# Shaping a minibinder against cytochrome c biogenesis protein CcsA

A surface that mixes aromatic rings, charged groups and exposed backbone poses a problem of balance. A binder must cover the nonpolar parts while supplying partners for any polar groups it shields from water. Such a surface is presented by cytochrome c biogenesis protein CcsA from Xanthomonadaceae, represented here by a sequence that may be just one domain.

Target sequence: MRTTSSAGLPTGRVDAGEQAANVKSAATGQTCIDCHGAGGNVPLDPTYPKIGGQYRDYLAHALQAYRDGDREHALMSQQAVDLSDQQIADLAAYFAAQPSQLRDLRGAHDN

Starting minibinder, 81 residues: MSLEERIEKIAEKFNLSENYKEELLNIKKMADTKKEKKAFEKLLDAFEKAPESPEEALESFLKNAPSDSDFPQAIEKELQQ

Structure prediction before any mutation:
């Protein structure tokens, strides 16, 4: 059976995802925004990707994979470990709805 | 030759904008699995082989990409902004 979410997740909500992006992870003590910046487009470290405006299904599948151990990264695996399915869906919706760095400088400005 | 150097040479070949070059670099940063790293190298191979345009290279890469992978669709979205 197919859901409206291609990742097998509940429907994500942009406003809930924004709130979730600003909640500190118990595992790391950091939020998504602490590393990826406002709108996901002002990364703290040049090796971190900009994720604002990225394909929603890719973001959701990556977070699921980090949480489940199918995808390993020293930082993102710990960041994703405690996320619920709803939080993953919400975060993916939020970041996908953000403009890319090139269309809306508000993300870079807000950081 | 490093991937960054390959991206520079591709940017010179097609006179790519800084924004387009930055998008290629961002795709490199997103590719953290072995499968994704291989896909990124195939993307660069397509750019290096294309005789006329970066659009031709992207089309060739996407035609050959696995249909069950979200990473090629993420690449398409990045480069067609």
């Amino acid at each position: 059976m197919r859901t409206t979410s291609s990742a097998g997740l509940p429907t994500g909500r942009v406003d809930a995802g924004e709130q979730a992006a600003n909640v500190k992870s118990a595992a790391t003590g950091q939020t998504c925004i602490d590393c990826h910046g406002a709108g996901g487009n002002v990364p703290l470290d040049p090796t971190y990707p900009k994720i604002g405006g990225q394909y929603r299904d890719y973001l959701a599948h990556a977070l699921q994979a980090y949480r489940d151990g199918d995808r390993e990264h020293a930082l993102m695996s710990q960041q994703a470990v405690d996320l619920s399915d709803q939080q993953i869906a919400d975060l993916a919706a939020y970041f996908a709805a953000q403009p890319s760095q090139l269309r809306d400088l508000r993300g870079a400005h807000d950081n | 030759m490093s991937l960054e150097e390959r991206i520079e040479k591709i940017a010179e070949k097609f006179n790519l904008s800084e924004n387009y070059k930055e998008e290629l670099l961002n795709i490199k940063k997103m590719a953290d699995t072995k499968k994704e790293k291989k896909a990124f190298e195939k993307l660069l191979d397509a750019f290096e082989k294309a005789p006329e345009s970066p659009e031709e290279a992207l089309e060739s890469f996407l035609k050959n990409a696995p249909s069950d992978s979200d990473f090629p669709q993420a690449i398409e979205k990045e480069l067609q902004q």

All structures and binding effects described here are computed predictions, not measurements.

At the outset, the binder's helix 2 lies along the target loop from P46 to Q54, and its helix 5 lies against target Y55 and Y58. The binder's helix 3 and the loop before it face target R71. Each variant is made from the baseline, the best design so far, and compared with it. Changes are always made in the binder.

## The proline loop and the tyrosine face

K29V replaces a helix 2 lysine that touches target P46, T47 and P49 and hydrogen bonds to the P46 backbone. The change likely makes the binder tighter, and it enters the baseline. Valine gives up the hydrogen bond but rests against target T47, Y48 and P49. A compact nonpolar group probably suits these ring and methyl surfaces better than a long, flexible cation.

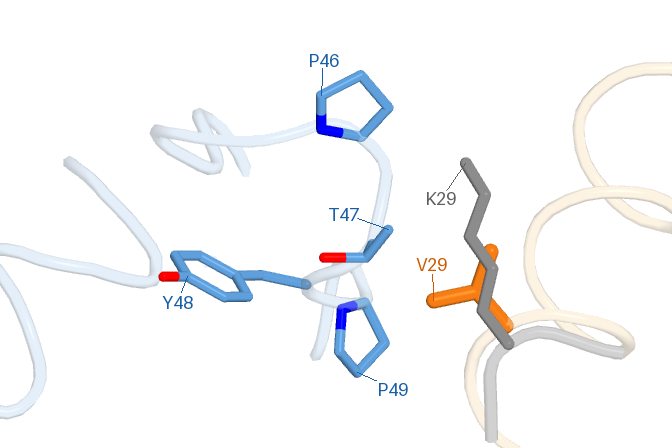
K29V beside target P46, T47, Y48 and P49, with the old side chain gray, the new one orange and target residues blue. Throughout, dashed lines are the polar contacts of just the one model drawn; the text counts only contacts that most of the models share.

The next variant combines N26V, F71G, A74T and Q81M. Binder N26 hydrogen bonds to the target's K50 backbone, F71 and A74 lie against target Y58, and Q81 grazes target L105 and R106. The combination is predicted to reduce affinity sharply and is not kept. No reliable pose emerges. Losing either the asparagine's amide or the phenyl ring could be costly, but the effects cannot be separated.

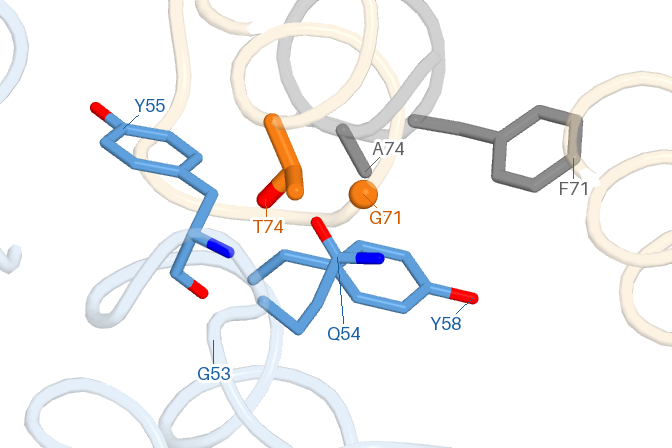
A74T and F71G, overlaid on the earlier pose, near target G53, Q54, Y55 and Y58.

E22S and M30L both alter helix 2. Binder E22 brushes target K50 and L102, while M30 contacts target P49 and Y58 and makes a backbone hydrogen bond to target R71. According to the structural model, the pair increases binding, and both changes are retained. Leucine preserves the methionine's contacts, serine only skims target K50, and binder N19 now meets target L102. The less flexible leucine may fit at a lower entropic cost, although either change could be responsible.

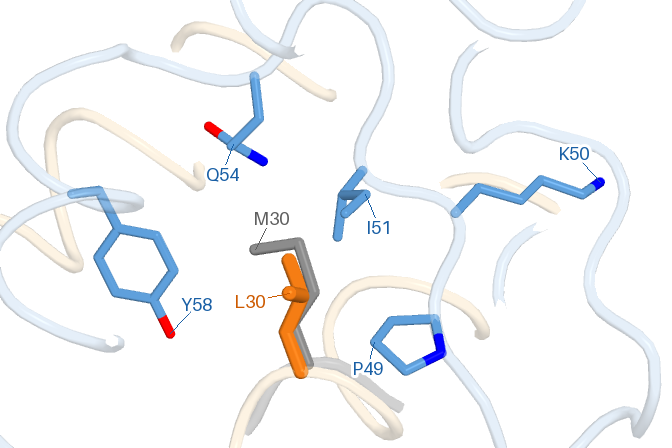
M30L with target P49, K50, I51, Q54 and Y58.

E23S, D70L, Q73R and E76L come together. On helix 5, D70 touches target Y55 and Y58 and hydrogen bonds to target H61, and Q73 hydrogen bonds to target Y55. Binder E23 and E76 have no lasting contact. The result is likely a tighter binder, and it becomes the baseline. Leucine 70 loses the hydrogen bond but spans target Y55, D57, Y58 and H61, while arginine keeps the bond to Y55. A link from binder E78 to target Q54 disappears. Removing acidic groups, especially the one near target D57, plausibly helps.

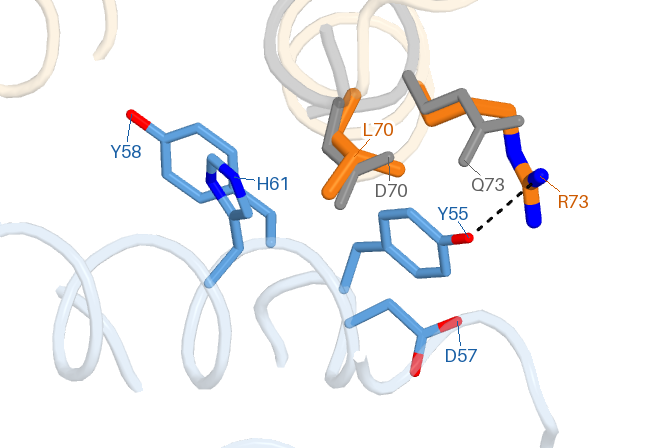
D70L and Q73R beside target Y55, D57, Y58 and H61.

S17H, T33D, L70H and R73L revisit those two helix 5 contacts and alter two loop residues: S17, which has no regular partner, and T33, which leans on target R71. This variant is strongly affinity-reducing in the prediction, so the baseline stands. Its placement on the target is uncertain, leaving no contacts from which to identify a cause.

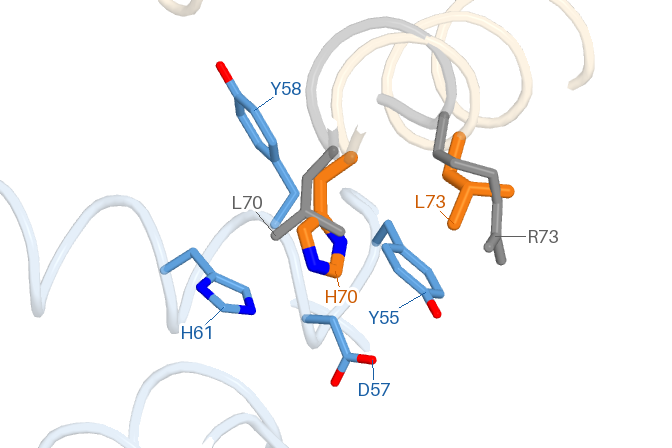
L70H and R73L near target Y55, D57, Y58 and H61.

L30K, K77S and E78R affect both of these helices. Binder L30 sits on target P49, K77 stretches along target G53, Q54 and Y55, and E78 just reaches target Q54. Modelled binding decreases greatly, and the variant is dropped. No dependable complex is obtained. A charge at the nonpolar contact of position 30 is one possible cause, and the shortened side chain at 77 is another.

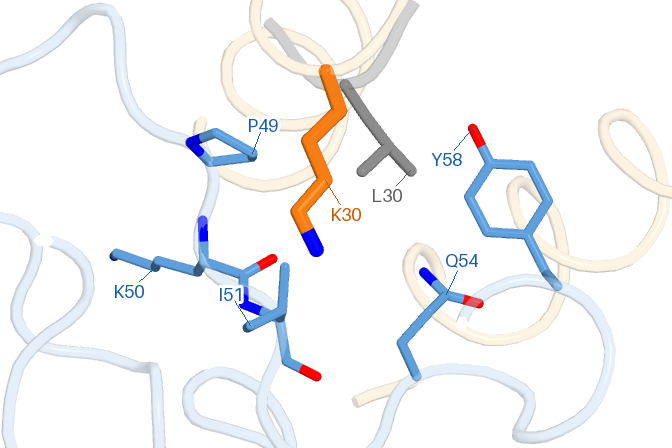
L30K, overlaid on the earlier pose, with target P49, K50, I51, Q54 and Y58.

V29F enlarges the residue resting on target T47, Y48 and P49. It likely loosens binding, so valine stays. Phenylalanine keeps T47 and P49 but loses Y48, and new contacts from binder N19 to target R103 and binder N26 to target P49 do not compensate. With valine favored over both lysine and phenylalanine, this spot appears to select for compactness as well as nonpolar character.

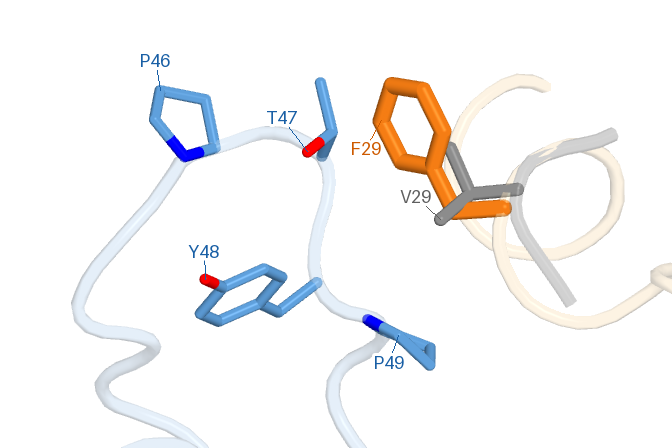
V29F against target P46, T47, Y48 and P49.

## The arginine contact and the rim

The next changes are S23G, E36K and L79F. Of the old residues, only E36 on helix 3 steadily engages the target, through a hydrogen bond to Y58 and a salt bridge to R71. The variant is predicted to be severely affinity-reducing and is set aside. It has no credible pose. Reversing a charge beside arginine is the natural suspect, though glycine could also destabilize helix 2.

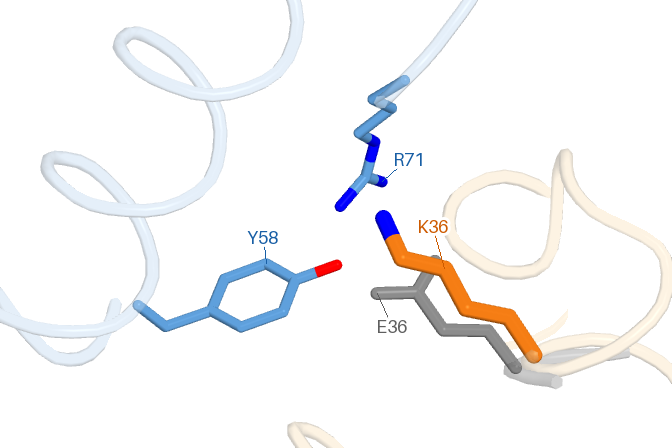
E36K, overlaid on the earlier pose, beside target Y58 and R71.

S22Q lengthens a side chain that only grazes target K50. In the structural model, binding is essentially unaffected, and the baseline keeps serine. Glutamine finds no consistent partner, which suggests that position 22 contributes little directly.

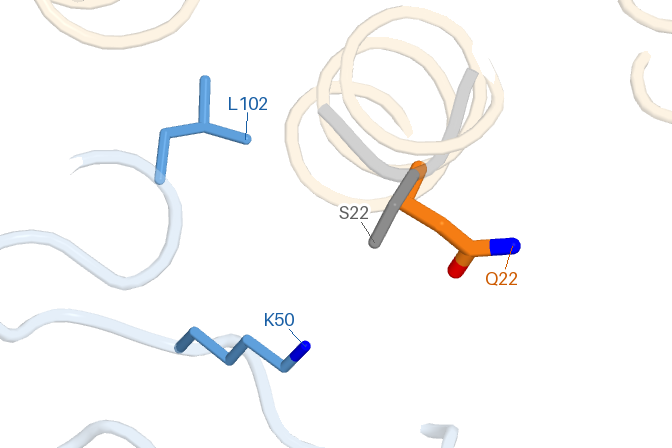
S22Q near target K50 and L102.

## Helix 5 and its neighbors

R73V replaces the arginine that lies on target Y55 and hydrogen bonds to it. The binder is likely neither tighter nor looser, and arginine remains. Valine still touches the tyrosine, but the hydrogen bond is gone, as is one between binder Q81 and target S100. These bonds may add little because water can substitute for them.

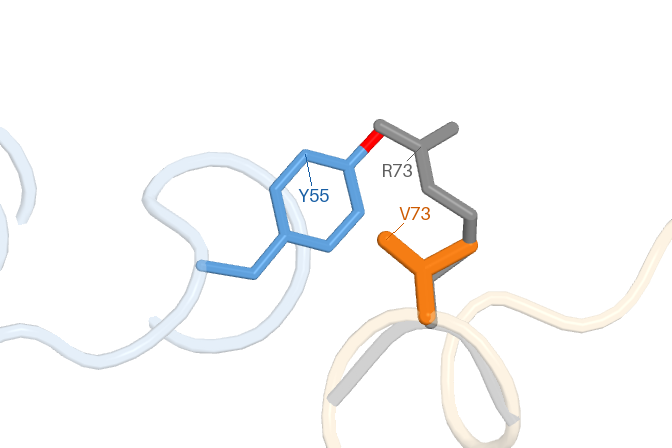
R73V beside target Y55.

F71M and K77I change the ring that meets target Y58 and the lysine that runs along target G53, Q54 and Y55. Together they greatly reduce predicted affinity, and the pair is rejected. Methionine still touches Y58, isoleucine keeps Q54 and Y55, and binder R73 loses its hydrogen bond to Y55. These modest shifts do not explain so large an effect.

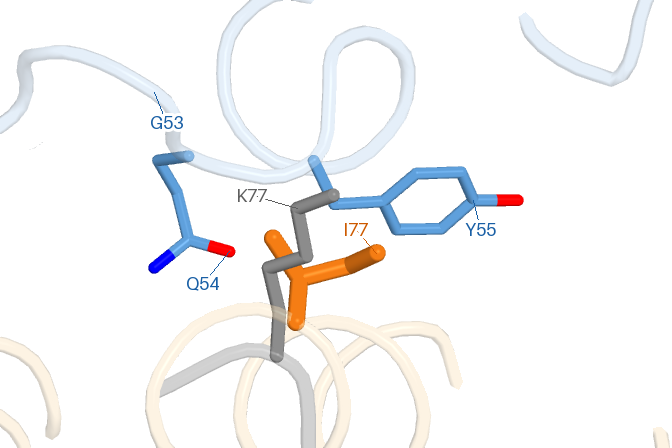
K77I along target G53, Q54 and Y55.

A57G, L70K and K77I are then combined. Binder A57, on helix 4, has no steady contact, L70 spans target Y55, D57, Y58 and H61, and K77 lies as before. According to the model, binding increases, and all three changes join the baseline. Lysine 70 keeps the leucine's partners, perhaps laying its hydrocarbon stem on the rings while complementing the charge of D57. Isoleucine again touches target Q54 and Y55, and binder R73 again loses its hydrogen bond. Since K77I is tolerated here, F71M is the likelier cause of the preceding loss.

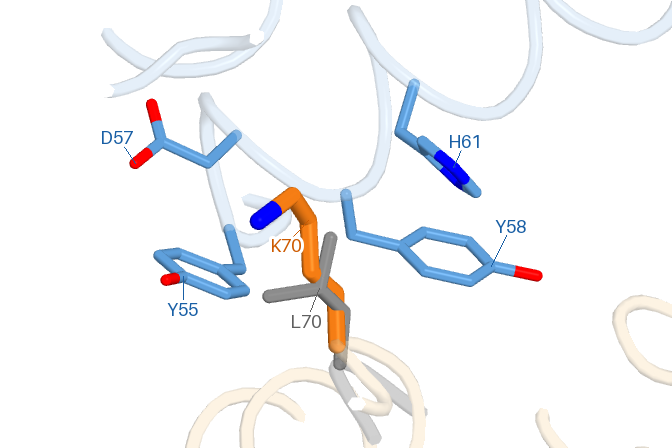
L70K with target Y55, D57, Y58 and H61.

N19D, D32G, K70D and E78A redistribute charge. Binder N19 touches target L102, and D32 hydrogen bonds to target Y66 and forms a salt bridge with target R71. Binder K70 covers the patch around target D57, while E78 skims target Q54 and Q101. The variant is likely a much looser binder and is discarded. Aspartate 19 gains a salt bridge to target R106 and aspartate 70 a hydrogen bond to target H61, but glycine 32 forfeits both polar links. That loss, and the return of an acid near target D57, probably outweigh the gains.

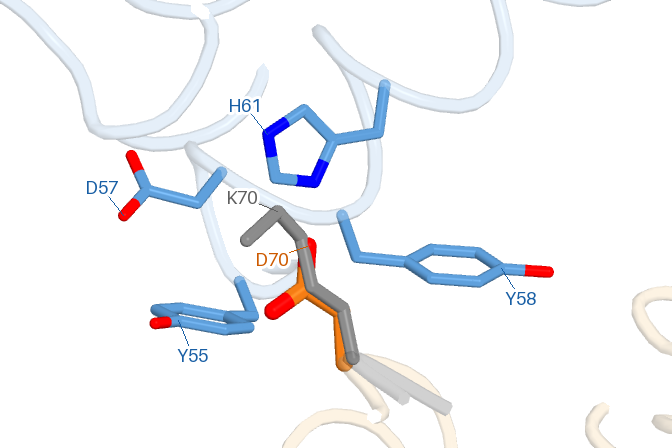
K70D beside target Y55, D57, Y58 and H61.

## Across the interface

N26D, L30E, E36T and Q81Y alter widely spread contacts. Binder N26 bonds to the target's K50 backbone, L30 lies on target P49 and Y58, E36 links to target Y58 and R71, and Q81 bonds to target S100. The predicted effect is a large drop in affinity, and the baseline holds. No convincing pose remains. Placing an acid against nonpolar rings and removing a salt bridge are both plausible causes.

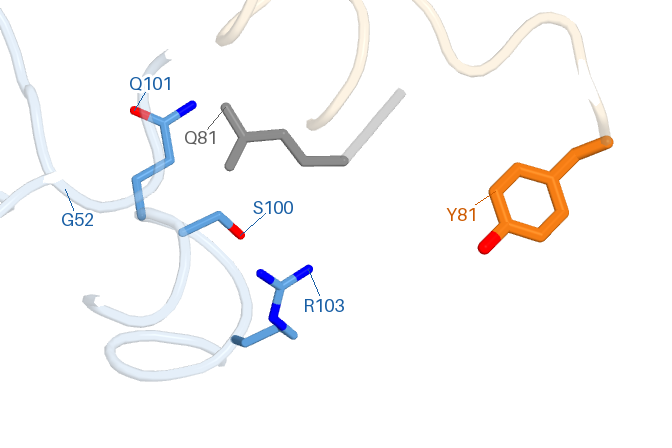
Q81Y, overlaid on the earlier pose, near target G52, S100, Q101 and R103.

S22I and E78L make two peripheral positions nonpolar. Binder S22 brushes target K50 and Q101, and E78 brushes target Q54 and Q101. Modelled binding falls steeply, and neither change is kept. The pose becomes uncertain, a result that such light contacts do not account for.

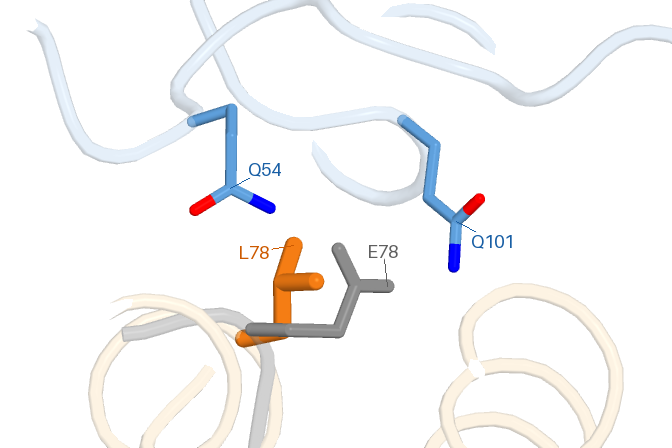
E78L, overlaid on the earlier pose, near target Q54 and Q101.

## The tyrosine face

F71S and R73E replace residues lying on target Y58 and Y55, respectively. The pair likely makes the binder far looser and is not adopted. The complex cannot be modelled reliably. Because position 73 accepted valine, suspicion falls on the missing phenyl ring, although a new negative charge could contribute.

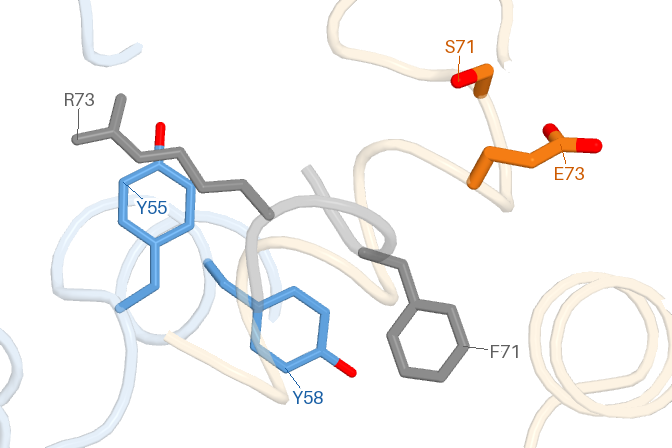
F71S and R73E, overlaid on the earlier pose, beside target Y55 and Y58.

F71Y adds a single hydroxyl to the ring that contacts target Y58. The change is predicted to be strongly affinity-reducing, so phenylalanine stays. No trustworthy pose shows why, but the hydroxyl may lack room or a hydrogen-bonding partner. Alongside the glycine, methionine and serine variants, this isolated change suggests a close-fitting nonpolar site.

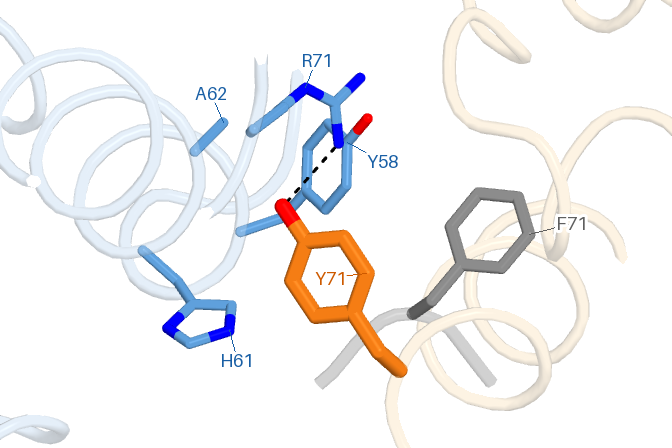
F71Y with target Y58, H61, A62 and R71.

## What the target asks of a binder

The best design is the baseline completed by A57G, L70K and K77I. It also carries E22S, E23S, K29V, M30L, Q73R and E76L. Its interface is modelled with confidence, and it is predicted to bind far better than the starting design.

Final sequence: MSLEERIEKIAEKFNLSENYKSSLLNIKVLADTKKEKKAFEKLLDAFEKAPESPEEGLESFLKNAPSDSKFPRAILIELQQ

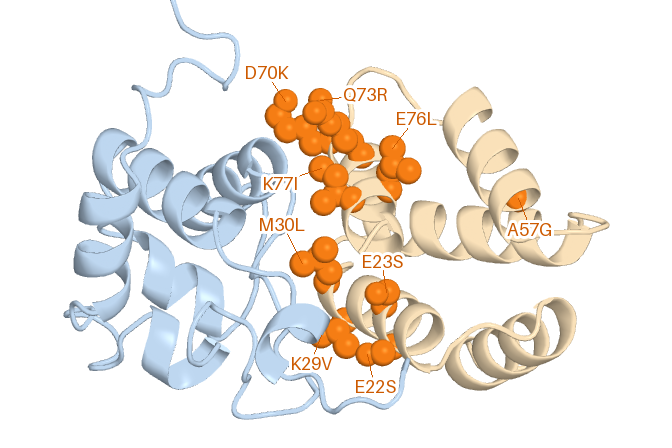
The final complex, with the target pale blue, the binder pale orange and side chains that differ from the start shown as orange spheres.

The predictions favor a nonpolar center around target P49 and Y58. The clearest evidence supports a compact valine at binder position 29 and phenylalanine at 71. From combined changes, they also favor leucine at 30 and lysine or leucine at 70, across target Y55, D57, Y58 and H61. Isoleucine at 77 is compatible with target Q54 and Y55.

Around that center, the favored designs keep binder D32 and E36 paired with target R71, and binder N26 bonded to the target's K50 backbone, although none of these was tested alone. Position 73 accepts arginine or valine, and position 22 accepts serine or glutamine.

The predictions argue against a bulky ring at 29 and even one added hydroxyl at 71. More tentatively, they disfavor a charge at 30, an acid at 70, replacement of E78, and removal of either acid facing target R71.